# Shaping a minibinder against a DUF3006 protein

The binder covers a long surface on a DUF3006 domain-containing protein from Gemmatimonadota: a largely acidic patch of strands and loops, a helix lined with leucines and alanines, and the C-terminal tail.

Target sequence: MSEAERIWVVDRVEGGIAVLVADDDEETLDVPLGVLPPGSREGSVLRVGESAGEPLWASAVLDEEFRLERLRLAEAALDDLRKRDPGGDIVL

The starting design, a helical minibinder of 94 residues: GLREALTDFLLLFKHIASQAPVPASVTALARRFKALVRRAGREGATDEEFDEIGRVLERTVEGVPPFIDDYAHKVIMRYVARHLRRALRELRAQ

This is the structural model for those sequences.
């Protein structure tokens, strides 16, 4: 049995259900929020162990450093774009 | 808010199009998305109309080719799309 770790991102939370997207292949799973670590919310990055292709939700850990690193990347890119386009209607 | 989320998406799309060829069909989806979101923000929308907005967003995001390194593209595009989905969800709930 192979044991590996996958990265999942909480895409959204609706009605106590977290919709998770796998970082590697974008597989989507609906998981009750209550089985995830406390503090899990939209945008959270989770490291989750696997056994025989099945996620081990009890092993899930929030990776705040990775979440913050990704946030900084996205916000820096968007700030750069905002500075170069001073406003008005954006025509495609 | 929705206005800010839409602006970020349009800025990103415009930047992508300035750096690499984007299929005309994908540009058409982005234009449709812009129009639908602006109308929904002004006048509201039915559940069916919100479902259509969501489908157009996903097809647009899916159709945009990578124009920067794959990691950065994925991270930025997911961030922008997630913020748009959240803003649309909040508008729909009003």
């Amino acid at each position: 049995m192979s044991e590996a770790e996958r990265i999942w991102v909480v895409d959204r939370v609706e009605g106590g259900i977290a919709v998770l997207v796998a970082d590697d292949d974008e597989e989507t799973l609906d998981v009750p929020l209550g089985v995830l670590p406390p503090g899990s919310r939209e945008g959270s990055v989770l490291r989750v162990g696997e056994s025989a292709g099945e996620p081990l939700w009890a092993s899930a850990v929030l990776d705040e450093e990775f979440r913050l690193e990704r946030l900084r990347l996205a916000e820096a890119a968007l700030d750069d774009l905002r500075k170069r386009d001073p406003g008005g209607d954006i025509v495609l | 808010g929705l206005r800010e989320a839409l602006t970020d998406f349009l800025l990103l799309f415009k930047h992508i199009a300035s750096q690499a060829p984007v299929p005309a069909s994908v540009t058409a989806l982005a234009r449709r998305f812009k129009a639908l979101v602006r109308r929904a923000g002004r006048e509201g929308a039915t559940d069916e109309e919100f479902d259509e907005i969501g489908r157009v967003l996903e097809r647009t995001v899916e159709g945009v080719p990578p124009f920067i390194d794959d990691y950065a593209h994925k991270v930025i595009m997911r961030y922008v799309a997630r913020h748009l989905r959240r803003a649309l969800r909040e508008l729909r709930a009003q």

All structures here, and all verdicts on whether binding rises, falls or holds, are computed rather than measured. Each design makes substitutions in the parent, the best binder so far, and only an improvement is carried forward.

## The tail, the helix and the acidic patch

Binder K34 holds target D89 and the I90 backbone, while binder R82 rests against target D11 and G43. Does K34->R with R82->K improve binding?

No, the prediction is a regression. R34 keeps the backbone hydrogen bond and reaches target L92 but loses the salt bridge, and K82 only grazes target E42 and G43. Either loss could be responsible.

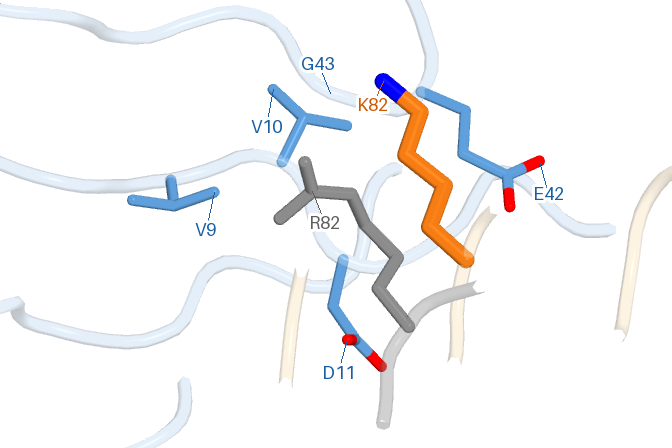
R82->K near target D11, E42 and G43, with the old side chain gray, the new one orange and target residues blue. These views use one predicted model apiece and draw its polar contacts as dashes; the discussion ignores those that don't recur across predictions.

Would Y71->H, replacing a tyrosine hydrogen-bonded to target R70, mature affinity?

No, predicted affinity stays flat. H71 lies against target D23 instead, so one contact may offset the other.

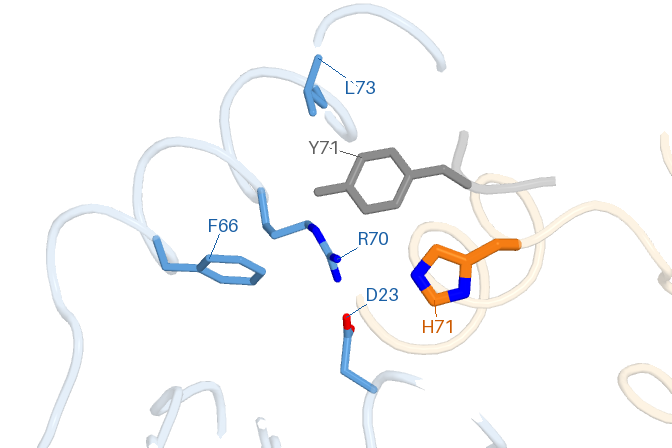
Y71->H among target D23, F66, R70 and L73.

How does V80->K rate, given that the valine touches target L78?

Most likely neutral, by prediction. The lysine still meets L78 and pairs with target E75, a gain perhaps cancelled by the nearby positive charge of target R82.

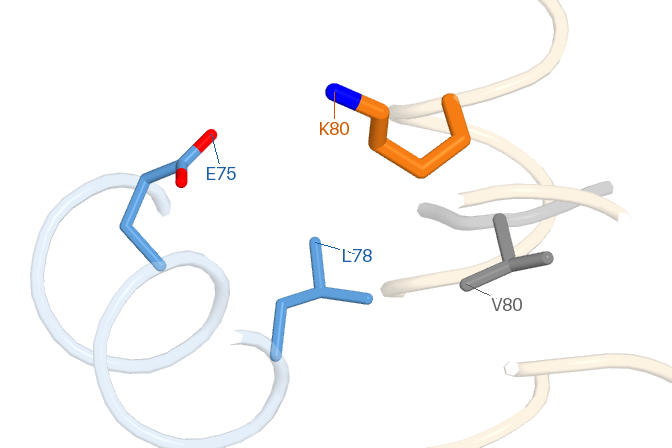
V80->K beside target E75 and L78.

Does R82->H, at the arginine lying against target D11 and G43, improve binding?

No, modelled binding is neither better nor worse. H82 hydrogen-bonds to target E42, apparently a fair exchange.

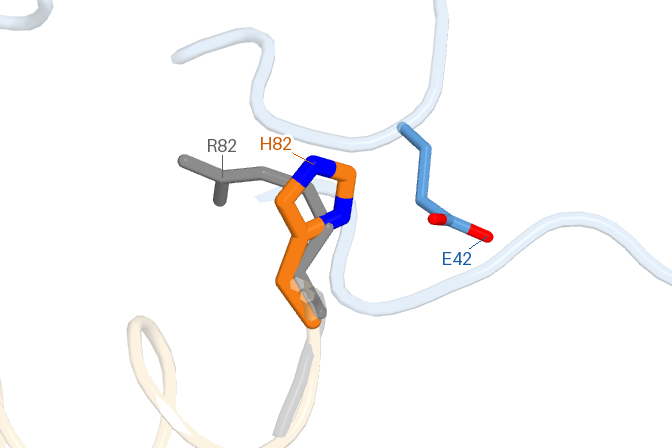
R82->H beside target E42, with the old binder overlaid on the new pose.

Binder R78 both leans on target E26 and forms a salt bridge with it. Would R78->K mature affinity?

No, it erodes predicted affinity. Lysine keeps the salt bridge but not the packing, which suggests that arginine's broad, flat tip matters along with its charge.

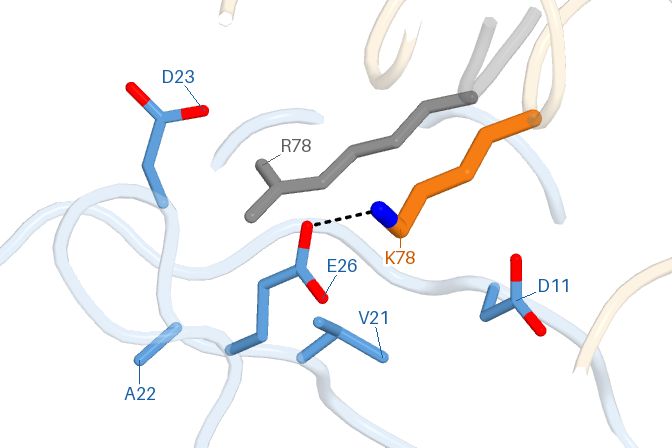
R78->K near target D11, V21 and E26.

Binder D8 touches target L78 and pairs with target R82, while binder L11 nestles among target L81, R82, D85 and I90. How does D8->L with L11->P rate?

Very harmful, the prediction says. L8 hardly reaches L78, P11 keeps only R82 and I90, and binder R31 and K34 lose contacts with the tail. Proline probably distorts the first helix, though the salt bridge lost at position 8 may also count.

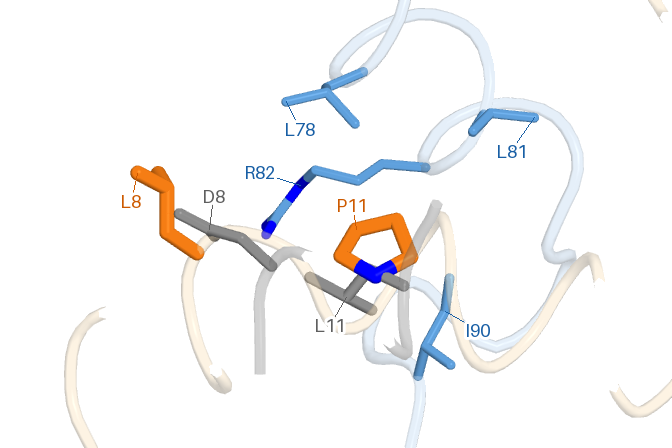
D8->L and L11->P near target L78, L81, R82 and I90, with the old binder overlaid on the new pose.

Binder R85 and R89 form salt bridges with target D11 and E42, respectively. Does R85->E with R89->M improve binding?

No, a large regression is predicted. Neither new residue keeps a steady contact. The acidic patch likely needs positive partners, and glutamate may be repelled by it.

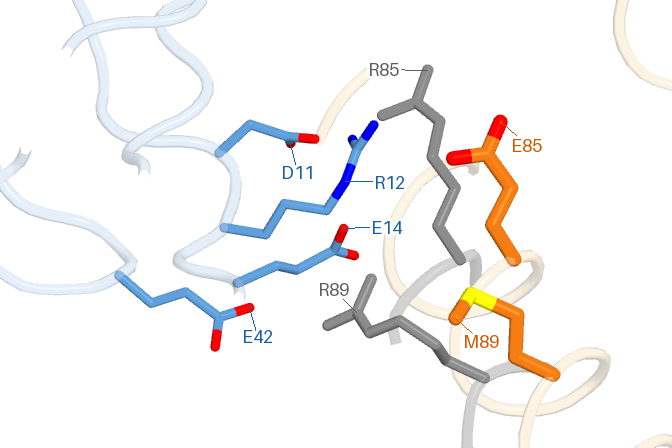
R85->E and R89->M near target D11, R12 and E42.

Would P65->M, at a proline with no lasting hold on the target, mature affinity?

Yes, predicted affinity rises, and this design becomes the parent. M65 reaches target E26, and binder A72 now meets target L73. The longer side chain plausibly adds packing, and removing proline may also ease the third helix.

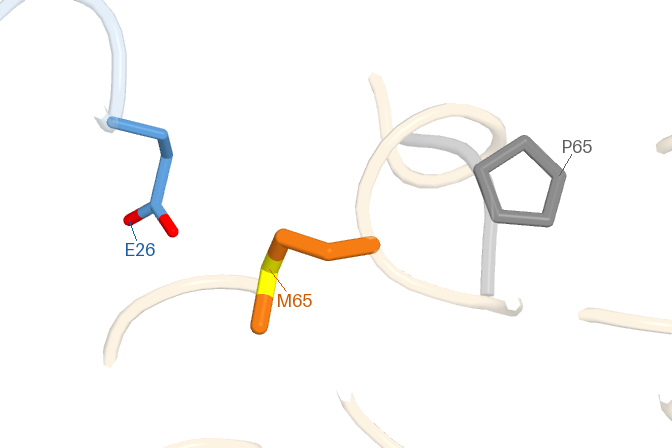
P65->M beside target E26, with the old binder overlaid on the new pose.

In this parent, Y71 hydrogen-bonds to target D23 and R70 and touches target L73, while binder R78 bridges target D11 and E26. How does Y71->D with R78->N rate?

It is expected to be very harmful. D71 makes no stable contact, and N78 only brushes E26. Shorter side chains and a more negative charge probably both suit this acidic surface poorly.

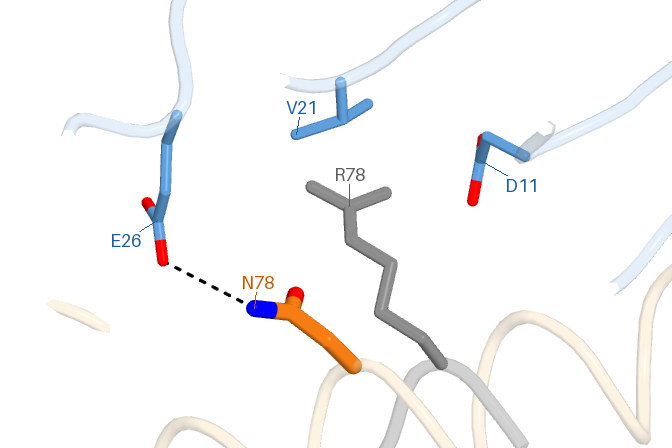
R78->N near target D11, V21 and E26.

## Around the rim of the interface

Binder T27 grazes target L92, and binder R31 lies against that leucine and hydrogen-bonds to its backbone. Does T27->M with R31->I improve binding?

No, computed binding is about the same. Both new side chains press against L92, so hydrophobic contact may make up for the hydrogen bond.

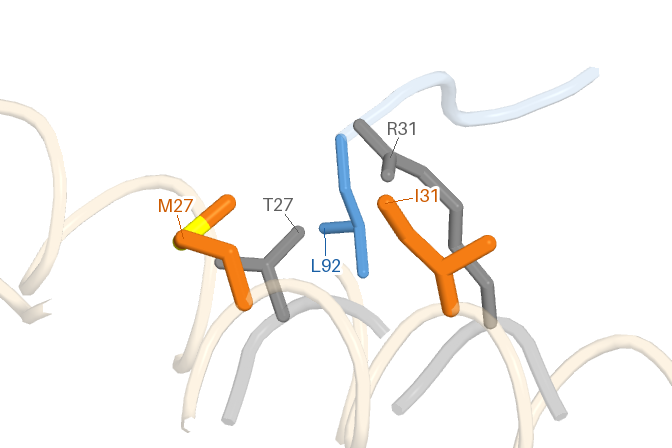
T27->M and R31->I around target L92.

Binder M65 touches target E26, and binder Y71 engages target D23, R70 and L73. Would M65->P with Y71->R mature affinity?

No, modelled affinity falls. P65 lets go of E26, while R71 bonds to the backbone of target D23 and D24 but sits near the like-charged R70. Several contacts with the target helix also disappear. Undoing the helpful methionine probably explains at least part of the decline.

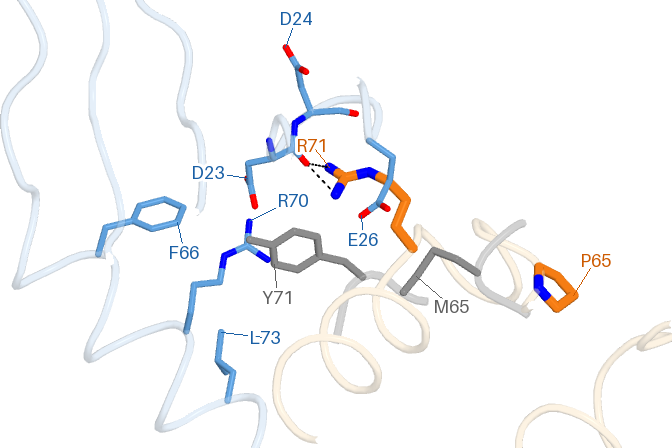
M65->P and Y71->R near target D23, D24, E26 and R70.

How does H83->R rate, where the histidine has no consistent partner on the target?

Neutral, as predicted on this parent. R83 comes near target R82, another positive charge, and finds no favorable contact that might strengthen the interface.

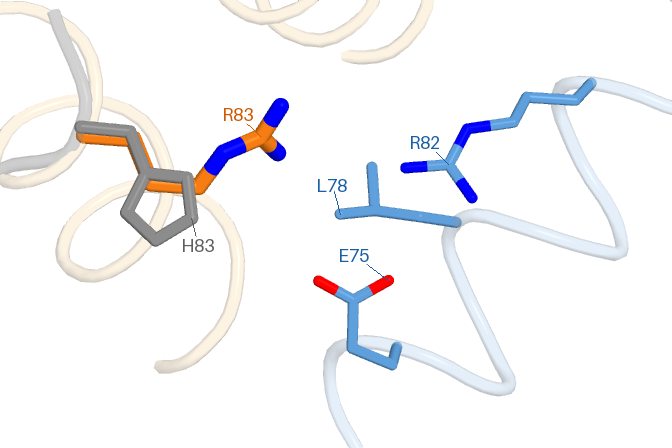
H83->R near target E75, L78 and R82.

Binder R38 pairs with target D89, and binder E58 pairs with target R12 while lying near target D11. Does R38->E with E58->K improve binding?

No, predicted binding holds level. E38 now faces the like-charged D89, and K58 the like-charged R12. The contacts do not explain this tolerance, though exposed salt bridges often contribute little.

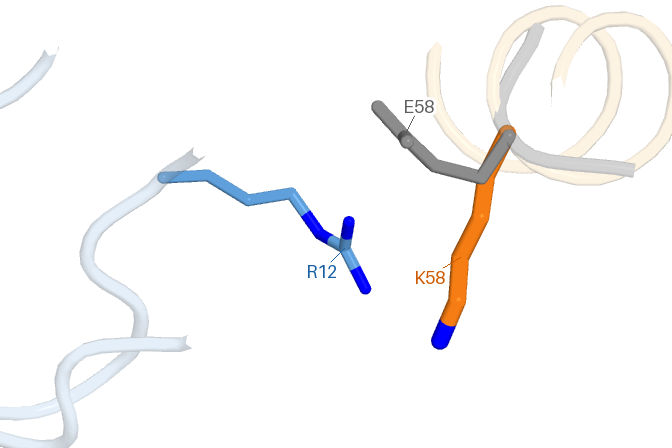
E58->K beside target R12.

## The target helix and its flanks

Binder D8 contacts target L78 and R82, and binder I76 covers target A74, A77 and L78. Would D8->W with I76->Y mature affinity?

Yes, it is predicted to, and both substitutions join M65 in the new parent. W8 rests on L78 without the old salt bridge, and Y76 extends the isoleucine's coverage to target L81, although binder Y79 releases target E75. Larger rings may bury more of this hydrophobic face, but neither substitution can be credited alone.

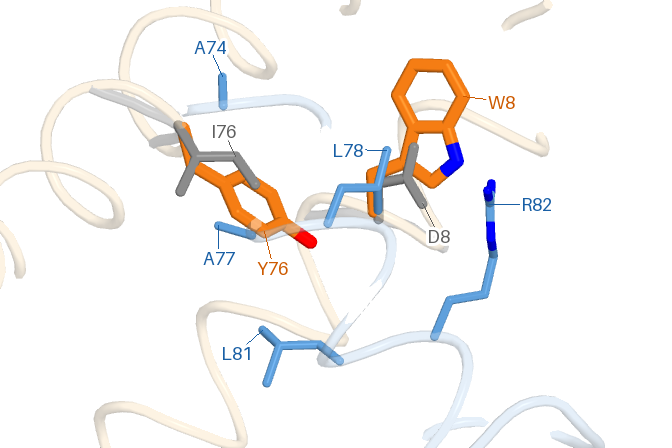
D8->W and I76->Y along target A74, A77, L78, L81 and R82.

Binder H83 still has no steady contact. How does H83->R rate on this parent?

Very harmful, according to the prediction. R83 gains a salt bridge with target E75, yet binder Y76 loses target L78, binder Y71 loses target L73 and binder K14 loses target I90. The interface may shift unfavorably, but other contacts form, and the size of the drop is not well explained.

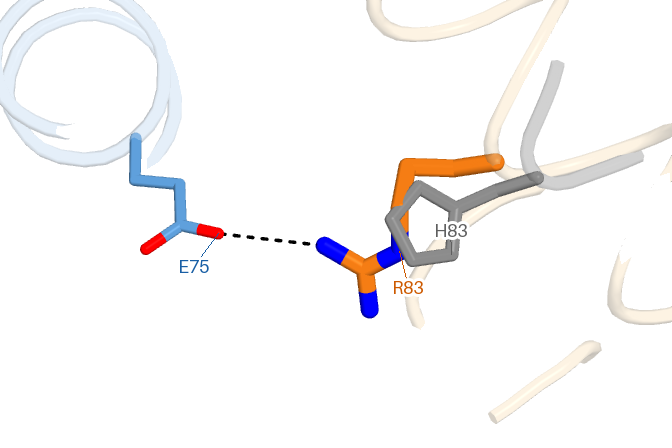
H83->R beside target E75.

Binder V75 touches target R70, and binder R78 bridges target D11 and E26 while resting on target V21. Does V75->W with R78->N improve binding?

No, computed binding is far worse. W75 keeps R70 and adds target A74, but N78 holds nothing. Losing the arginine is the likelier cause, since even lysine falls short there, though the bulky tryptophan may contribute.

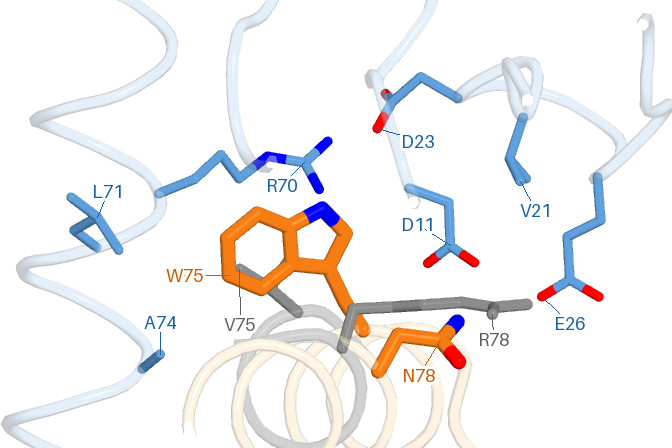
V75->W and R78->N near target D11, E26, R70 and A74.

Would R31->I alone, replacing the arginine that touches target L92 and bonds to its backbone, mature affinity?

No, affinity is expected to stay flat. I31 still lies against L92, suggesting that packing is enough here.

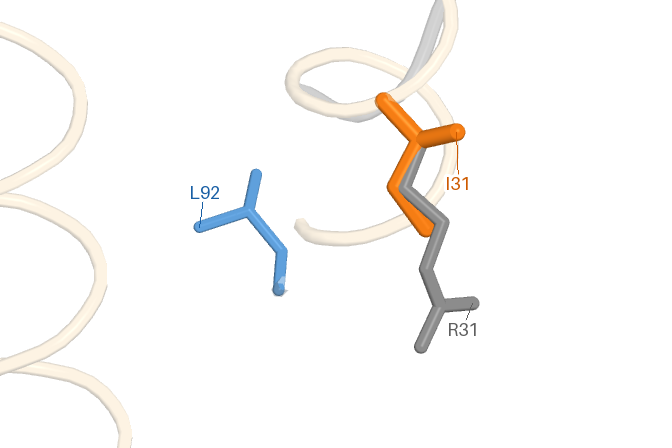
R31->I beside target L92.

Binder H15 touches target L81, and binder Y76 spans target A74, A77, L78 and L81. How does H15->R with Y76->Q rate?

Strongly harmful to predicted binding. Q76 reaches only the two alanines. R15 keeps L81 and pairs with target D80, but sits near positive target R84. Losing the ring's cover over the leucines is a plausible cause, although the two effects cannot be separated.

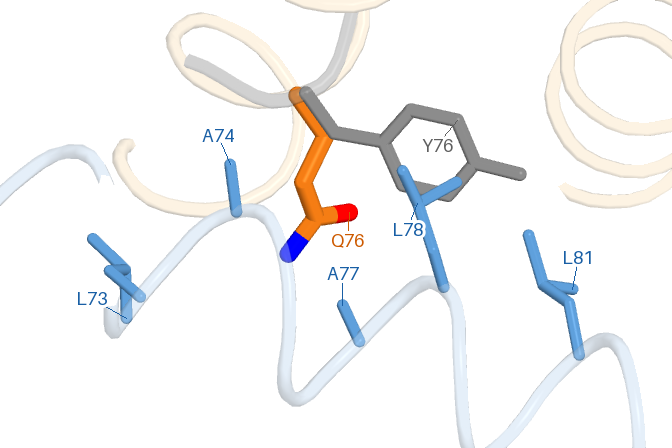
Y76->Q along target A74, A77, L78 and L81.

## The whole interface

The best design carries D8->W, P65->M and I76->Y, and is predicted to bind far better than the start.

Its sequence: GLREALTWFLLLFKHIASQAPVPASVTALARRFKALVRRAGREGATDEEFDEIGRVLERTVEGVMPFIDDYAHKVYMRYVARHLRRALRELRAQ

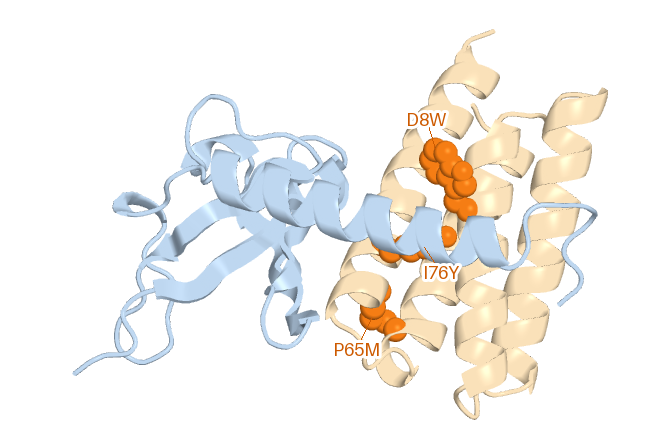
The final complex, with the target pale blue, the binder pale orange and the side chains that differ from the start as orange spheres.

What does this target want from a binder?

At the acidic patch, the predictions favor arginines on the binder's fourth helix: R78 for target D11 and E26, and R85 and R89, tested only together, for target D11 and E42. Nearby, they prefer methionine to proline at binder position 65. Along the target helix they favor large hydrophobic surfaces, with binder W8 and Y76 as a pair covering target A74, A77, L78 and L81. At the tail, binder L10, L11 and F13 supply hydrophobic packing, and position 31 accepts arginine or isoleucine.

The predictions argue against shortening binder R78, stripping positive charge from positions 85 and 89, or adding R83 alongside W8 and Y76. Designs with P11, D71 or Q76 in the binder also fare very poorly, though each carries a second substitution. An extra salt bridge is no guarantee of better predicted binding.